# Shaping a nanobody interface against PqqD

The target is coenzyme PQQ synthesis protein D (PqqD), a small bacterial protein involved in making the cofactor pyrroloquinoline quinone. The binding site spans strands, loops and neighboring helices, and mixes hydrophobic side chains with acidic ones. The binder is a nanobody of 125 residues. All structures and binding effects described here are computed, and none is measured.

Target sequence: MSQFSLEQKILTAPNVLAQDLAGESVLLNIKTEQYFSLDDIGTRMWQTLIEKDSIQSAIDALQVEYQVEPELLQKDVKNLIEELLANELVEVSNS

Starting nanobody sequence: EVQLVESGGGLVQPGGSLRLSCAASGFTFELFVIAWFRQAPGKEREGVSGIWTLADKTYYADSVKGRFTISSDNAKNTVYLQMNSLRPEDTAVYYCARDYRSGRVTLDESRYRYWGKGTLVTVSS

The two are predicted to dock like this:
Amino acid sequence: MSQFSLEQKILTAPNVLAQDLAGESVLLNIKTEQYFSLDDIGTRMWQTLIEKDSIQSAIDALQVEYQVEPELLQKDVKNLIEELLANELVEVSNS
Amino acid sequence: EVQLVESGGGLVQPGGSLRLSCAASGFTFELFVIAWFRQAPGKEREGVSGIWTLADKTYYADSVKGRFTISSDNAKNTVYLQMNSLRPEDTAVYYCARDYRSGRVTLDESRYRYWGKGTLVTVSS
Repeated sequence: MSQFSLEQKILTAPNVLAQDLAGESVLLNIKTEQYFSLDDIGTRMWQTLIEKDSIQSAIDALQVEYQVEPELLQKDVKNLIEELLANELVEVSNS
Repeated sequence: EVQLVESGGGLVQPGGSLRLSCAASGFTFELFVIAWFRQAPGKEREGVSGIWTLADKTYYADSVKGRFTISSDNAKNTVYLQMNSLRPEDTAVYYCARDYRSGRVTLDESRYRYWGKGTLVTVSS
């Protein structure tokens, strides 16, 4: 709960390279030399988080795109953010 | 569509060997962790071994270290589990699974979204 709020923005961390492979993604943190791979759904969530001005606006956009229970979507997005933060692939910023 | 098809199960005596295969399709093979899980009758499914070709990493449950070897043939999109020195407690249905996003090799079942149907291994005298 202490890592972020839904009004905050997600930014790609410095020193991260990303490549899309047929709708799946690989991220490389070149500082830590660690890979992180995303399936097609995770790729869309990550892209939307980076594109939107806040986590909440990313969730709203994903809700339009996916027919899924709103509470499940919010939980899935929050879990992804936590994993990306833990791997130093994103940063949280005040919008 | 992601597909995982296990083969190579059978009946073997204690101390014997088997090699299981998992043929994978429908995704970029090297990007994701592929792992073996097993479930003995009346028991919870447990992780056995995993491989992540992209990061050149493998992992083994303590109960199988030194006896089982995981490997891959990337040209055939196939993962192998070589099982040596088999014991009656290795009797189980063995499942091949792929995680949905990977930052490390883990045997935490909750990280695996795609599952094969399993292949039965019976170790009995």

Residues are numbered sequentially along each chain, not by an antibody scheme. The target's strands present Leu21, Glu24, Val26 and the stretch from Tyr35 to Leu38. Asp39 follows in a loop, while Leu80, Glu83 and Asn87 are helical. The nanobody meets this surface with its three variable loops, CDR1, CDR2 and CDR3.

Each step makes substitutions in the nanobody and compares the result with the parent sequence, the best design up to that point.

## Step 1: Ser102→Asp

Ser102→Asp, in CDR3, is predicted to destabilize the complex greatly. In the parent sequence, Ser102 forms a backbone-to-backbone hydrogen bond with target Ser37, whereas the variant has no reliable docking arrangement. Aspartate has the same backbone groups, so the likely difficulty is its charge, which is costly to shield from water on an already acidic surface.

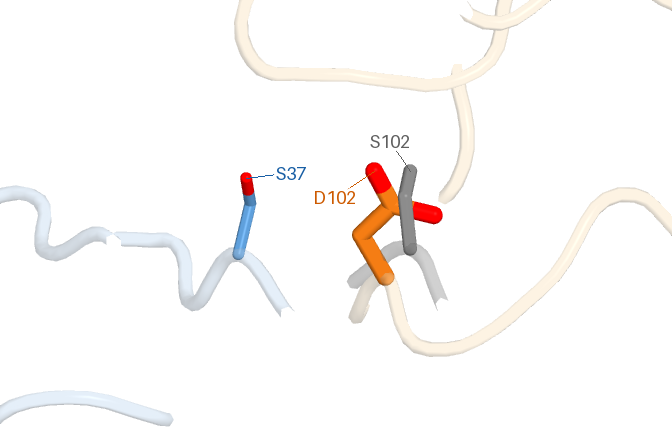
Ser102→Asp near target Ser37, with the old side chain in gray, the new one in orange and target residues in blue. Dashes in these pictures mark polar contacts in a single prediction; the text follows the consensus of the predictions, so the two can differ.

## Step 2: Ala55→Pro and Gly103→Ser

Together, Ala55→Pro and Gly103→Ser score above the parent sequence. In CDR2, Ala55 only grazes target Tyr35, but proline packs against it. In CDR3, Gly103 lightly brushes target Tyr35 and Phe36, while serine settles against Phe36. Both substitutions add surface beside an aromatic ring and may restrict loop motion, though this step cannot divide the credit. Both enter the parent sequence.

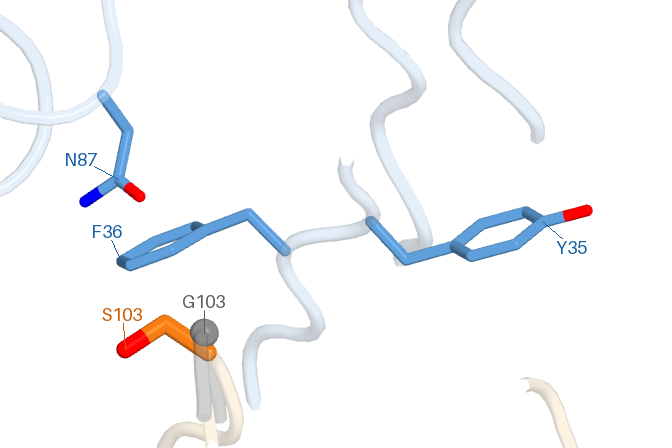
Gly103→Ser with target Tyr35, Phe36 and Asn87.

## Step 3: Glu30→Asp and Arg111→Glu

Combining Glu30→Asp with Arg111→Glu is predicted to destabilize the complex. Position 30, in CDR1, has no lasting target contact in either form. In CDR3, Arg111 forms a salt bridge with target Glu83, and glutamate puts a like charge there instead. Exchanging attraction for repulsion is the probable cause, although it is not tested alone. The pair is discarded.

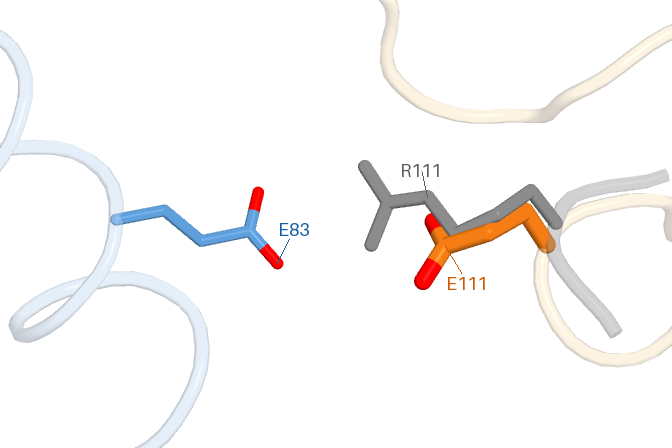
Arg111→Glu beside target Glu83.

## Step 4: Thr53→Pro and Ser103→Gly

The variant carrying Thr53→Pro and Ser103→Gly scores below the parent sequence. Neither residue at CDR2 position 53 engages the target consistently. Glycine at 103 gives up the packing on target Phe36, leaving only glancing contact with that ring and Tyr35. This loss could account for the result, but proline may also alter the loop. Neither substitution is kept.

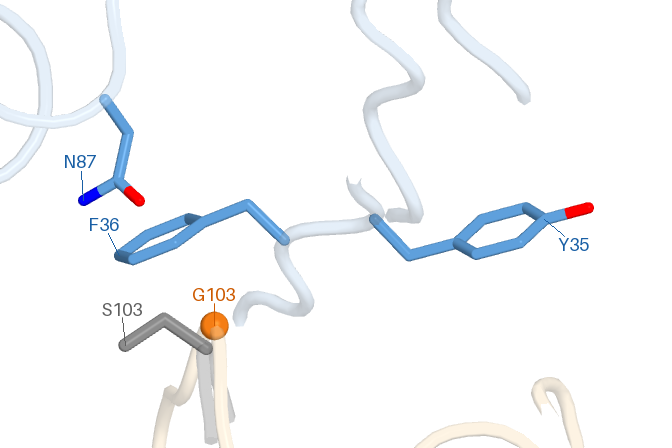
Ser103→Gly with target Tyr35, Phe36 and Asn87.

## Step 5: Arg111→Tyr and Tyr114→Phe

Two CDR3 substitutions, Arg111→Tyr and Tyr114→Phe, together lower the predicted stability of the complex. Tyr111 scarcely reaches target Glu83, the arginine's salt-bridge partner. Phe114 lacks the hydroxyl of Tyr114 and loses the parent's hydrogen bond to target Asp39. Nanobody Arg98 also loses its salt bridge to target Glu24, while nanobody Thr28 gains a hydrogen bond there. The acidic residues seem less well satisfied overall, and the parent sequence stands.

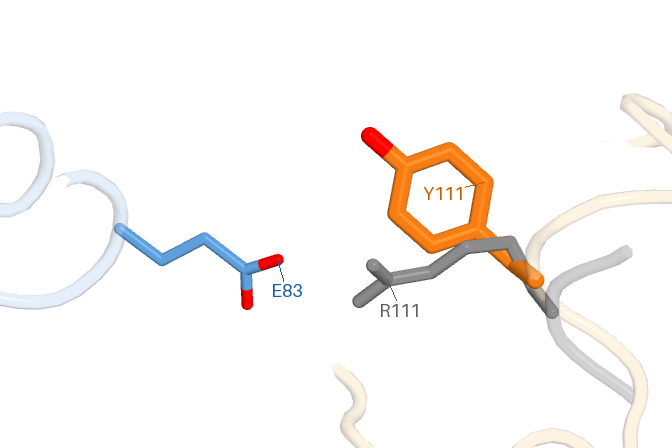
Arg111→Tyr beside target Glu83.

## Step 6: Leu54→Glu

With Leu54→Glu in CDR2, the design scores far below the parent sequence. Leucine packs against target Tyr35, and with glutamate the model cannot place the nanobody confidently. A carboxylate favors water over an aromatic face, which suggests that this position needs a nonpolar side chain.

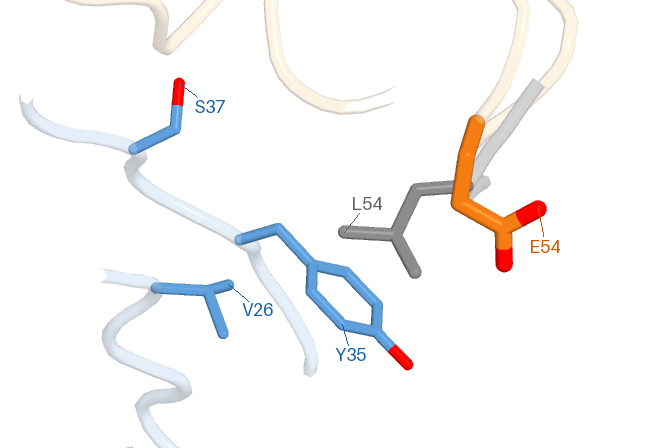
Leu54→Glu with target Val26, Tyr35 and Ser37.

## Step 7: Tyr100→His and Ser102→Tyr

Tyr100→His with Ser102→Tyr is predicted to destabilize the complex severely. In the parent's CDR3, Tyr100 packs on target Asp39 and bonds to its backbone, while Ser102 bonds to the backbone of target Ser37. No dependable binding geometry emerges for the variant. A bulky ring at 102 may hold the chains apart, or histidine may pack less well at 100; the two effects cannot be separated.

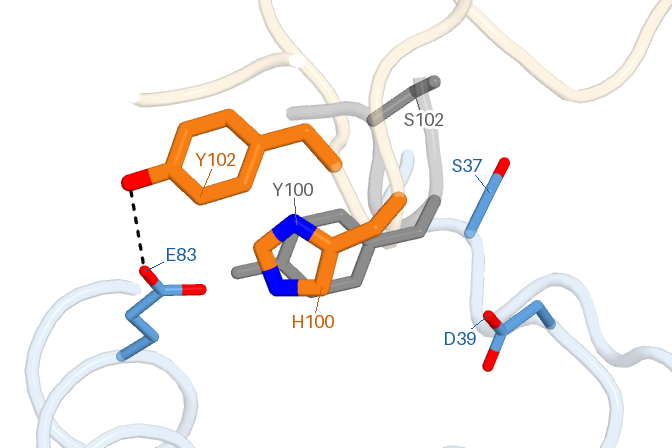
Tyr100→His and Ser102→Tyr with target Ser37, Asp39 and Glu83.

## Step 8: Ser102→Thr

Ser102→Thr scores about level with the parent sequence. The backbone hydrogen bond to target Ser37 survives, and nanobody Arg101 gains packing against target Glu83. Threonine is small, neutral and hydroxyl-bearing like serine, and its extra methyl group apparently fits without net benefit. Serine is retained.

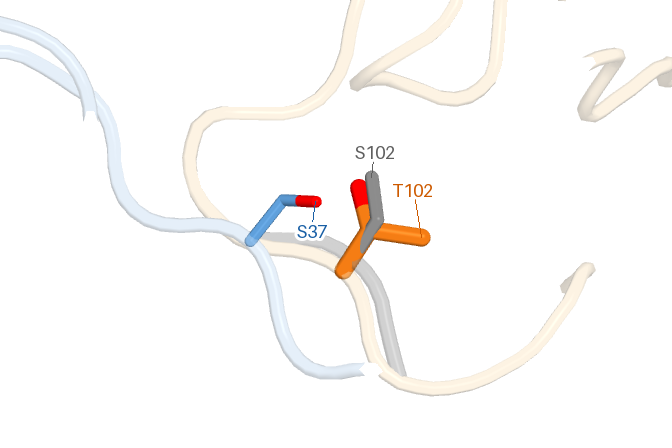
Ser102→Thr beside target Ser37.

## Step 9: Leu31→Asp

A large predicted destabilization follows Leu31→Asp in CDR1. Leucine packs on target Leu21 and Val26. Aspartate keeps the backbone hydrogen bond to target Ser37, but loses that packing and brings negative charge close to target Glu24. Nanobody Arg98 switches its salt bridge from Glu24 to target Asp39, and nanobody Arg101 loses its packing on target Leu38. Lost hydrophobic contact and added repulsion probably both contribute, so leucine stays.

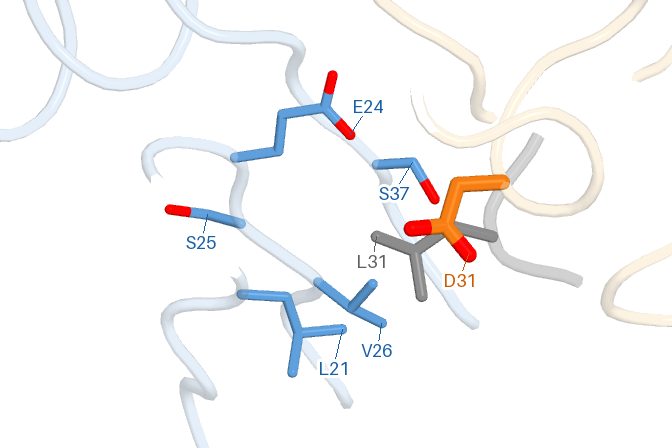
Leu31→Asp with target Leu21, Glu24, Ser25, Val26 and Ser37.

## Step 10: Trp52→Leu

Trp52→Leu, in CDR2, scores far below the parent sequence. Tryptophan packs against target Tyr35, and the leucine variant has no well-defined position on the target. Since leucine is also nonpolar, hydrophobicity alone seems insufficient. The broad, flat indole ring probably supplies surface that a smaller branched chain cannot.

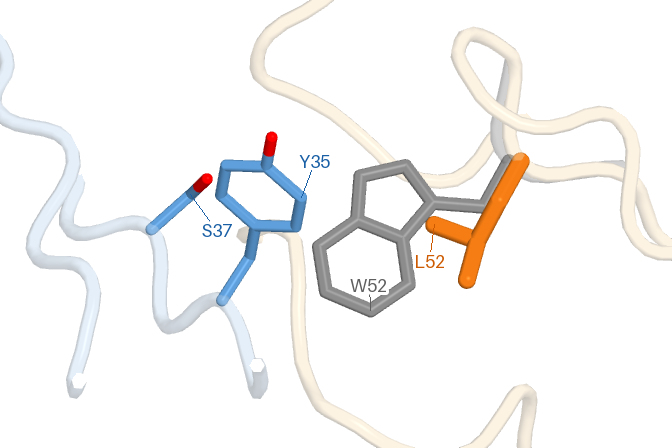
Trp52→Leu, overlaid on the parent's pose, with target Tyr35 and Ser37.

## Step 11: Phe27→Gln and Ser102→Lys

Pairing Phe27→Gln with Ser102→Lys is predicted to be strongly destabilizing. The parent's Phe27 makes only marginal contact with target Glu24, and Ser102 holds the backbone bond to target Ser37. The variant's placement is uncertain. Lysine may be too long for position 102, even with a charge that suits an acidic target, while losing Phe27 could disturb the fold of CDR1. The parent sequence is unchanged.

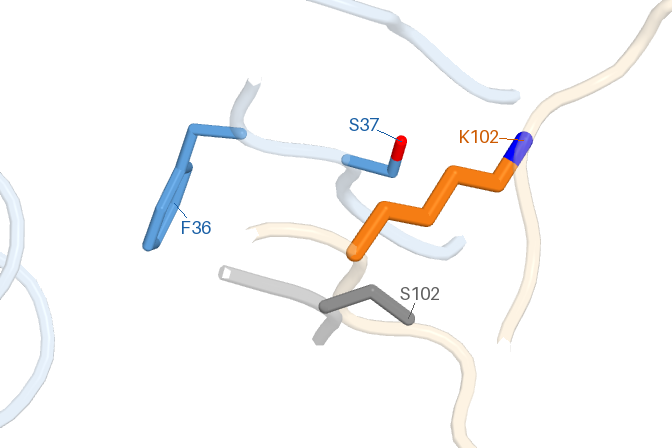
Ser102→Lys, overlaid on the parent's pose, with target Phe36 and Ser37.

## Step 12: Ser103→Gly

On its own, Ser103→Gly scores below the parent sequence. As in step 4, packing on target Phe36 gives way to faint contact with Tyr35 and Phe36. This isolates one half of step 2: serine, which is kept, contributes in its own right, probably through packing or reduced loop flexibility. The separate value of Pro55 remains unknown.

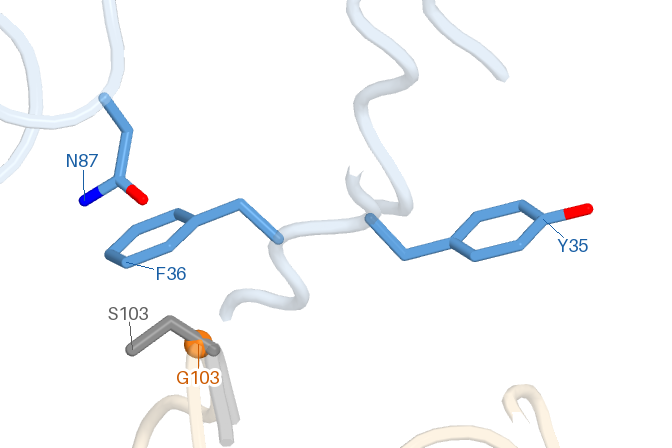
Ser103→Gly with target Tyr35, Phe36 and Asn87.

## Step 13: Phe32→Trp and Arg101→Ser

Predicted stability falls steeply when Phe32→Trp accompanies Arg101→Ser. In CDR1, Phe32 nestles among target Glu24, Ser37, Leu38 and Asp39. In CDR3, Arg101 packs on target Phe36, Leu38 and Leu80 and forms a salt bridge with Glu83. The variant yields no trustworthy complex. Tryptophan may overfill its space, and serine has neither arginine's reach nor its charge, so either could be responsible.

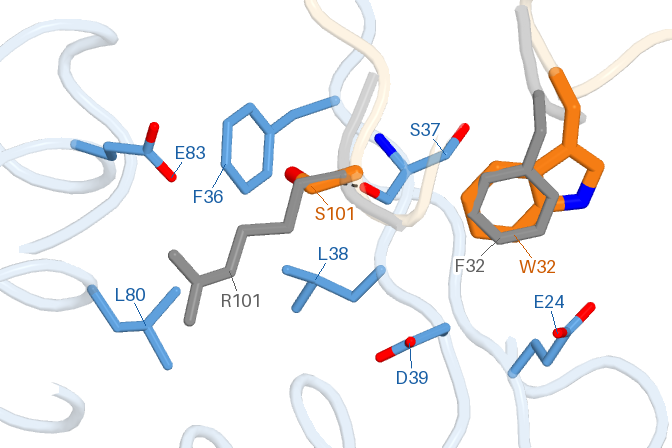
Phe32→Trp and Arg101→Ser with target Glu24, Phe36, Ser37, Leu38, Asp39, Leu80 and Glu83.

## Step 14: Ser102→His and Tyr114→Ser

Ser102→His plus Tyr114→Ser scores far below the parent sequence. His102 preserves the backbone bond to target Ser37, but Ser114 loses the hydrogen bond to target Asp39. New hydrogen bonds, from nanobody Thr28 to target Glu24 and from nanobody Ser103 to target Asn87, do not compensate. The contacts only partly explain so large a drop; crowding at 102 or loss of the ring at 114 may add to it. Neither substitution is kept.

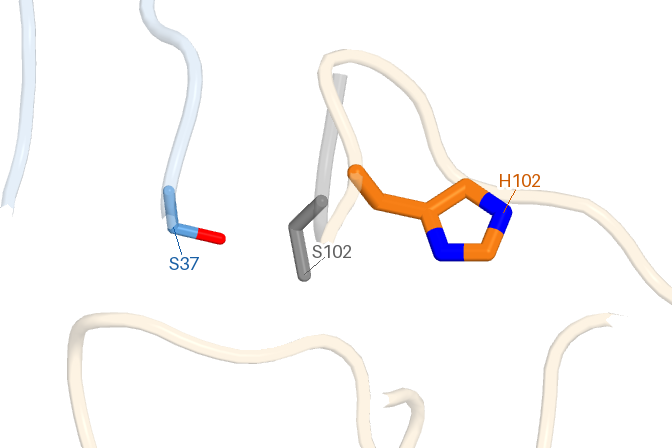
Ser102→His beside target Ser37.

## Step 15: Ser103→Thr

Ser103→Thr is predicted to destabilize the complex. Threonine still packs on target Phe36, and nanobody Thr28 gains a hydrogen bond to target Glu24, so the contacts offer no clear reason. With glycine also disfavored, the position may need a small, unbranched side chain. Serine stays.

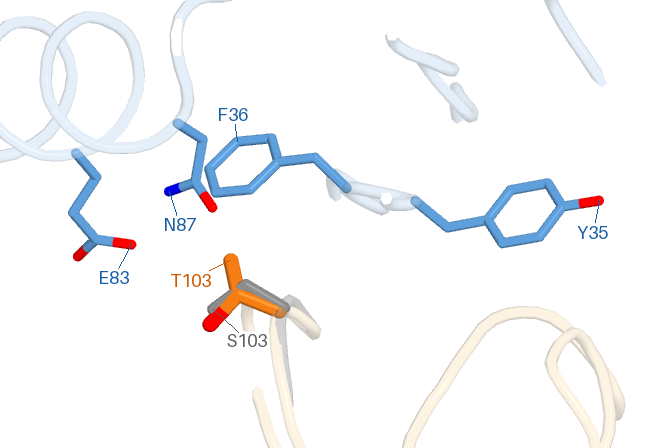
Ser103→Thr with target Tyr35, Phe36, Glu83 and Asn87.

## Step 16: Thr28→Tyr

Thr28→Tyr, in CDR1, is predicted to stabilize the complex. Although Thr28 hydrogen-bonds to target Glu24 in the starting design, in the current parent it only skims Glu24 and Leu21. Tyrosine packs on Leu21, plausibly extending the hydrophobic contact already made by nanobody Leu31. Tyr28 joins the parent sequence.

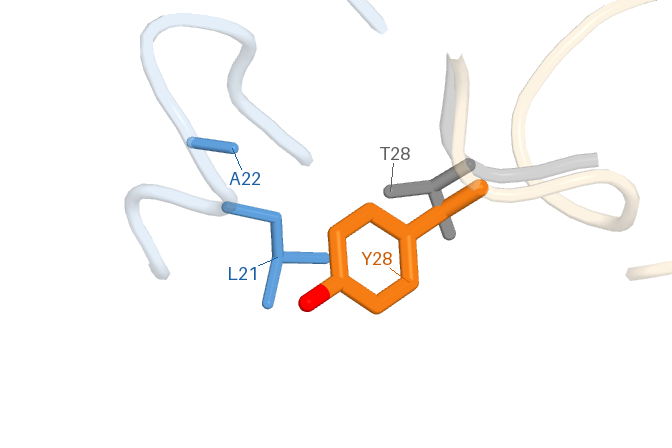
Thr28→Tyr with target Leu21 and Ala22.

## Step 17: Arg98→Leu

Arg98→Leu, at the base of CDR3, scores far below the parent sequence. Arginine forms a salt bridge with target Glu24, and the leucine variant cannot be docked with confidence. A short, neutral side chain presumably leaves that carboxylate without an adequate partner. Arginine is retained.

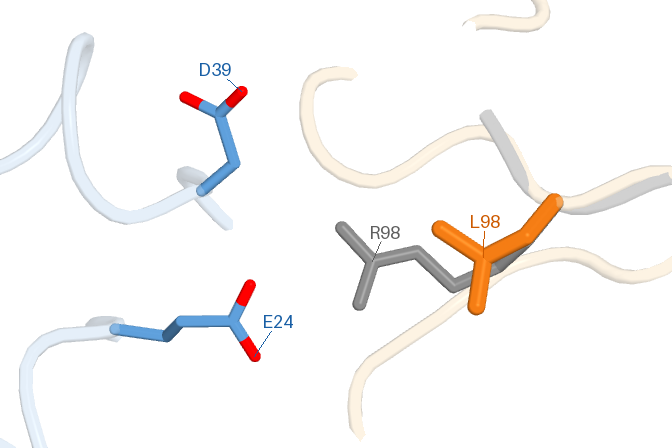
Arg98→Leu, overlaid on the parent's pose, with target Glu24 and Asp39.

## Step 18: Tyr28→Ile

Tyr28→Ile is predicted to destabilize the complex greatly. Isoleucine still packs on target Leu21 and adds a backbone hydrogen bond to target Glu24, while nanobody Tyr100 loses its packing on target Asp39. These changes hardly explain the size of the effect. Threonine and isoleucine both branch next to the backbone and both score below tyrosine, suggesting that a flat, longer-reaching ring fits better. Tyr28 remains.

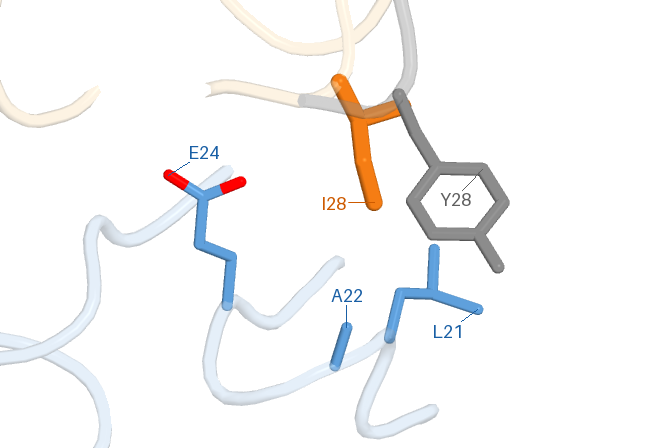
Tyr28→Ile with target Leu21, Ala22 and Glu24.

## The final design

The best design is the one from step 16, carrying Thr28→Tyr, Ala55→Pro and Gly103→Ser. It scores far above the starting nanobody, and its interface is predicted with confidence.

Final nanobody sequence: EVQLVESGGGLVQPGGSLRLSCAASGFYFELFVIAWFRQAPGKEREGVSGIWTLPDKTYYADSVKGRFTISSDNAKNTVYLQMNSLRPEDTAVYYCARDYRSSRVTLDESRYRYWGKGTLVTVSS

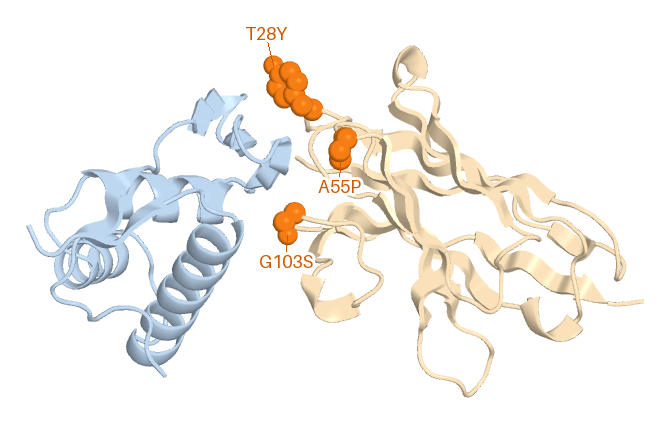
The final complex, with the target in pale blue, the nanobody in pale orange and side chains that differ from the start as orange spheres.

## What the predictions favor against PqqD

The predictions favor well-fitted nonpolar cover over the target's strands. Nanobody Tyr28 and Leu31 cover target Leu21, with Leu31 also reaching Val26, while nanobody Trp52 and Leu54 cover target Tyr35. Shape matters, since aliphatic replacements for the rings at 28 and 52 score poorly.

The target's acidic residues appear to want positive or hydrogen-bonding partners: nanobody Arg98 for Glu24, Arg101 and Arg111 for Glu83, and Tyr114 for Asp39. Arg101 and Phe32 also pack widely. Among these positions, only 98 is tested alone, so the evidence for the others is less direct.

In CDR3, nanobody residues 100 and 102 pair with the backbones of target Asp39 and Ser37. Position 102 favors a small, neutral side chain, serine or threonine; larger residues score poorly, though always alongside another substitution. Position 103, against target Phe36, favors serine over both glycine and threonine.

Above all, the predictions argue against adding negative charge at the interface, particularly at nanobody positions 31, 54 and 102, and against giving up a salt bridge or close packing for a stray hydrogen bond.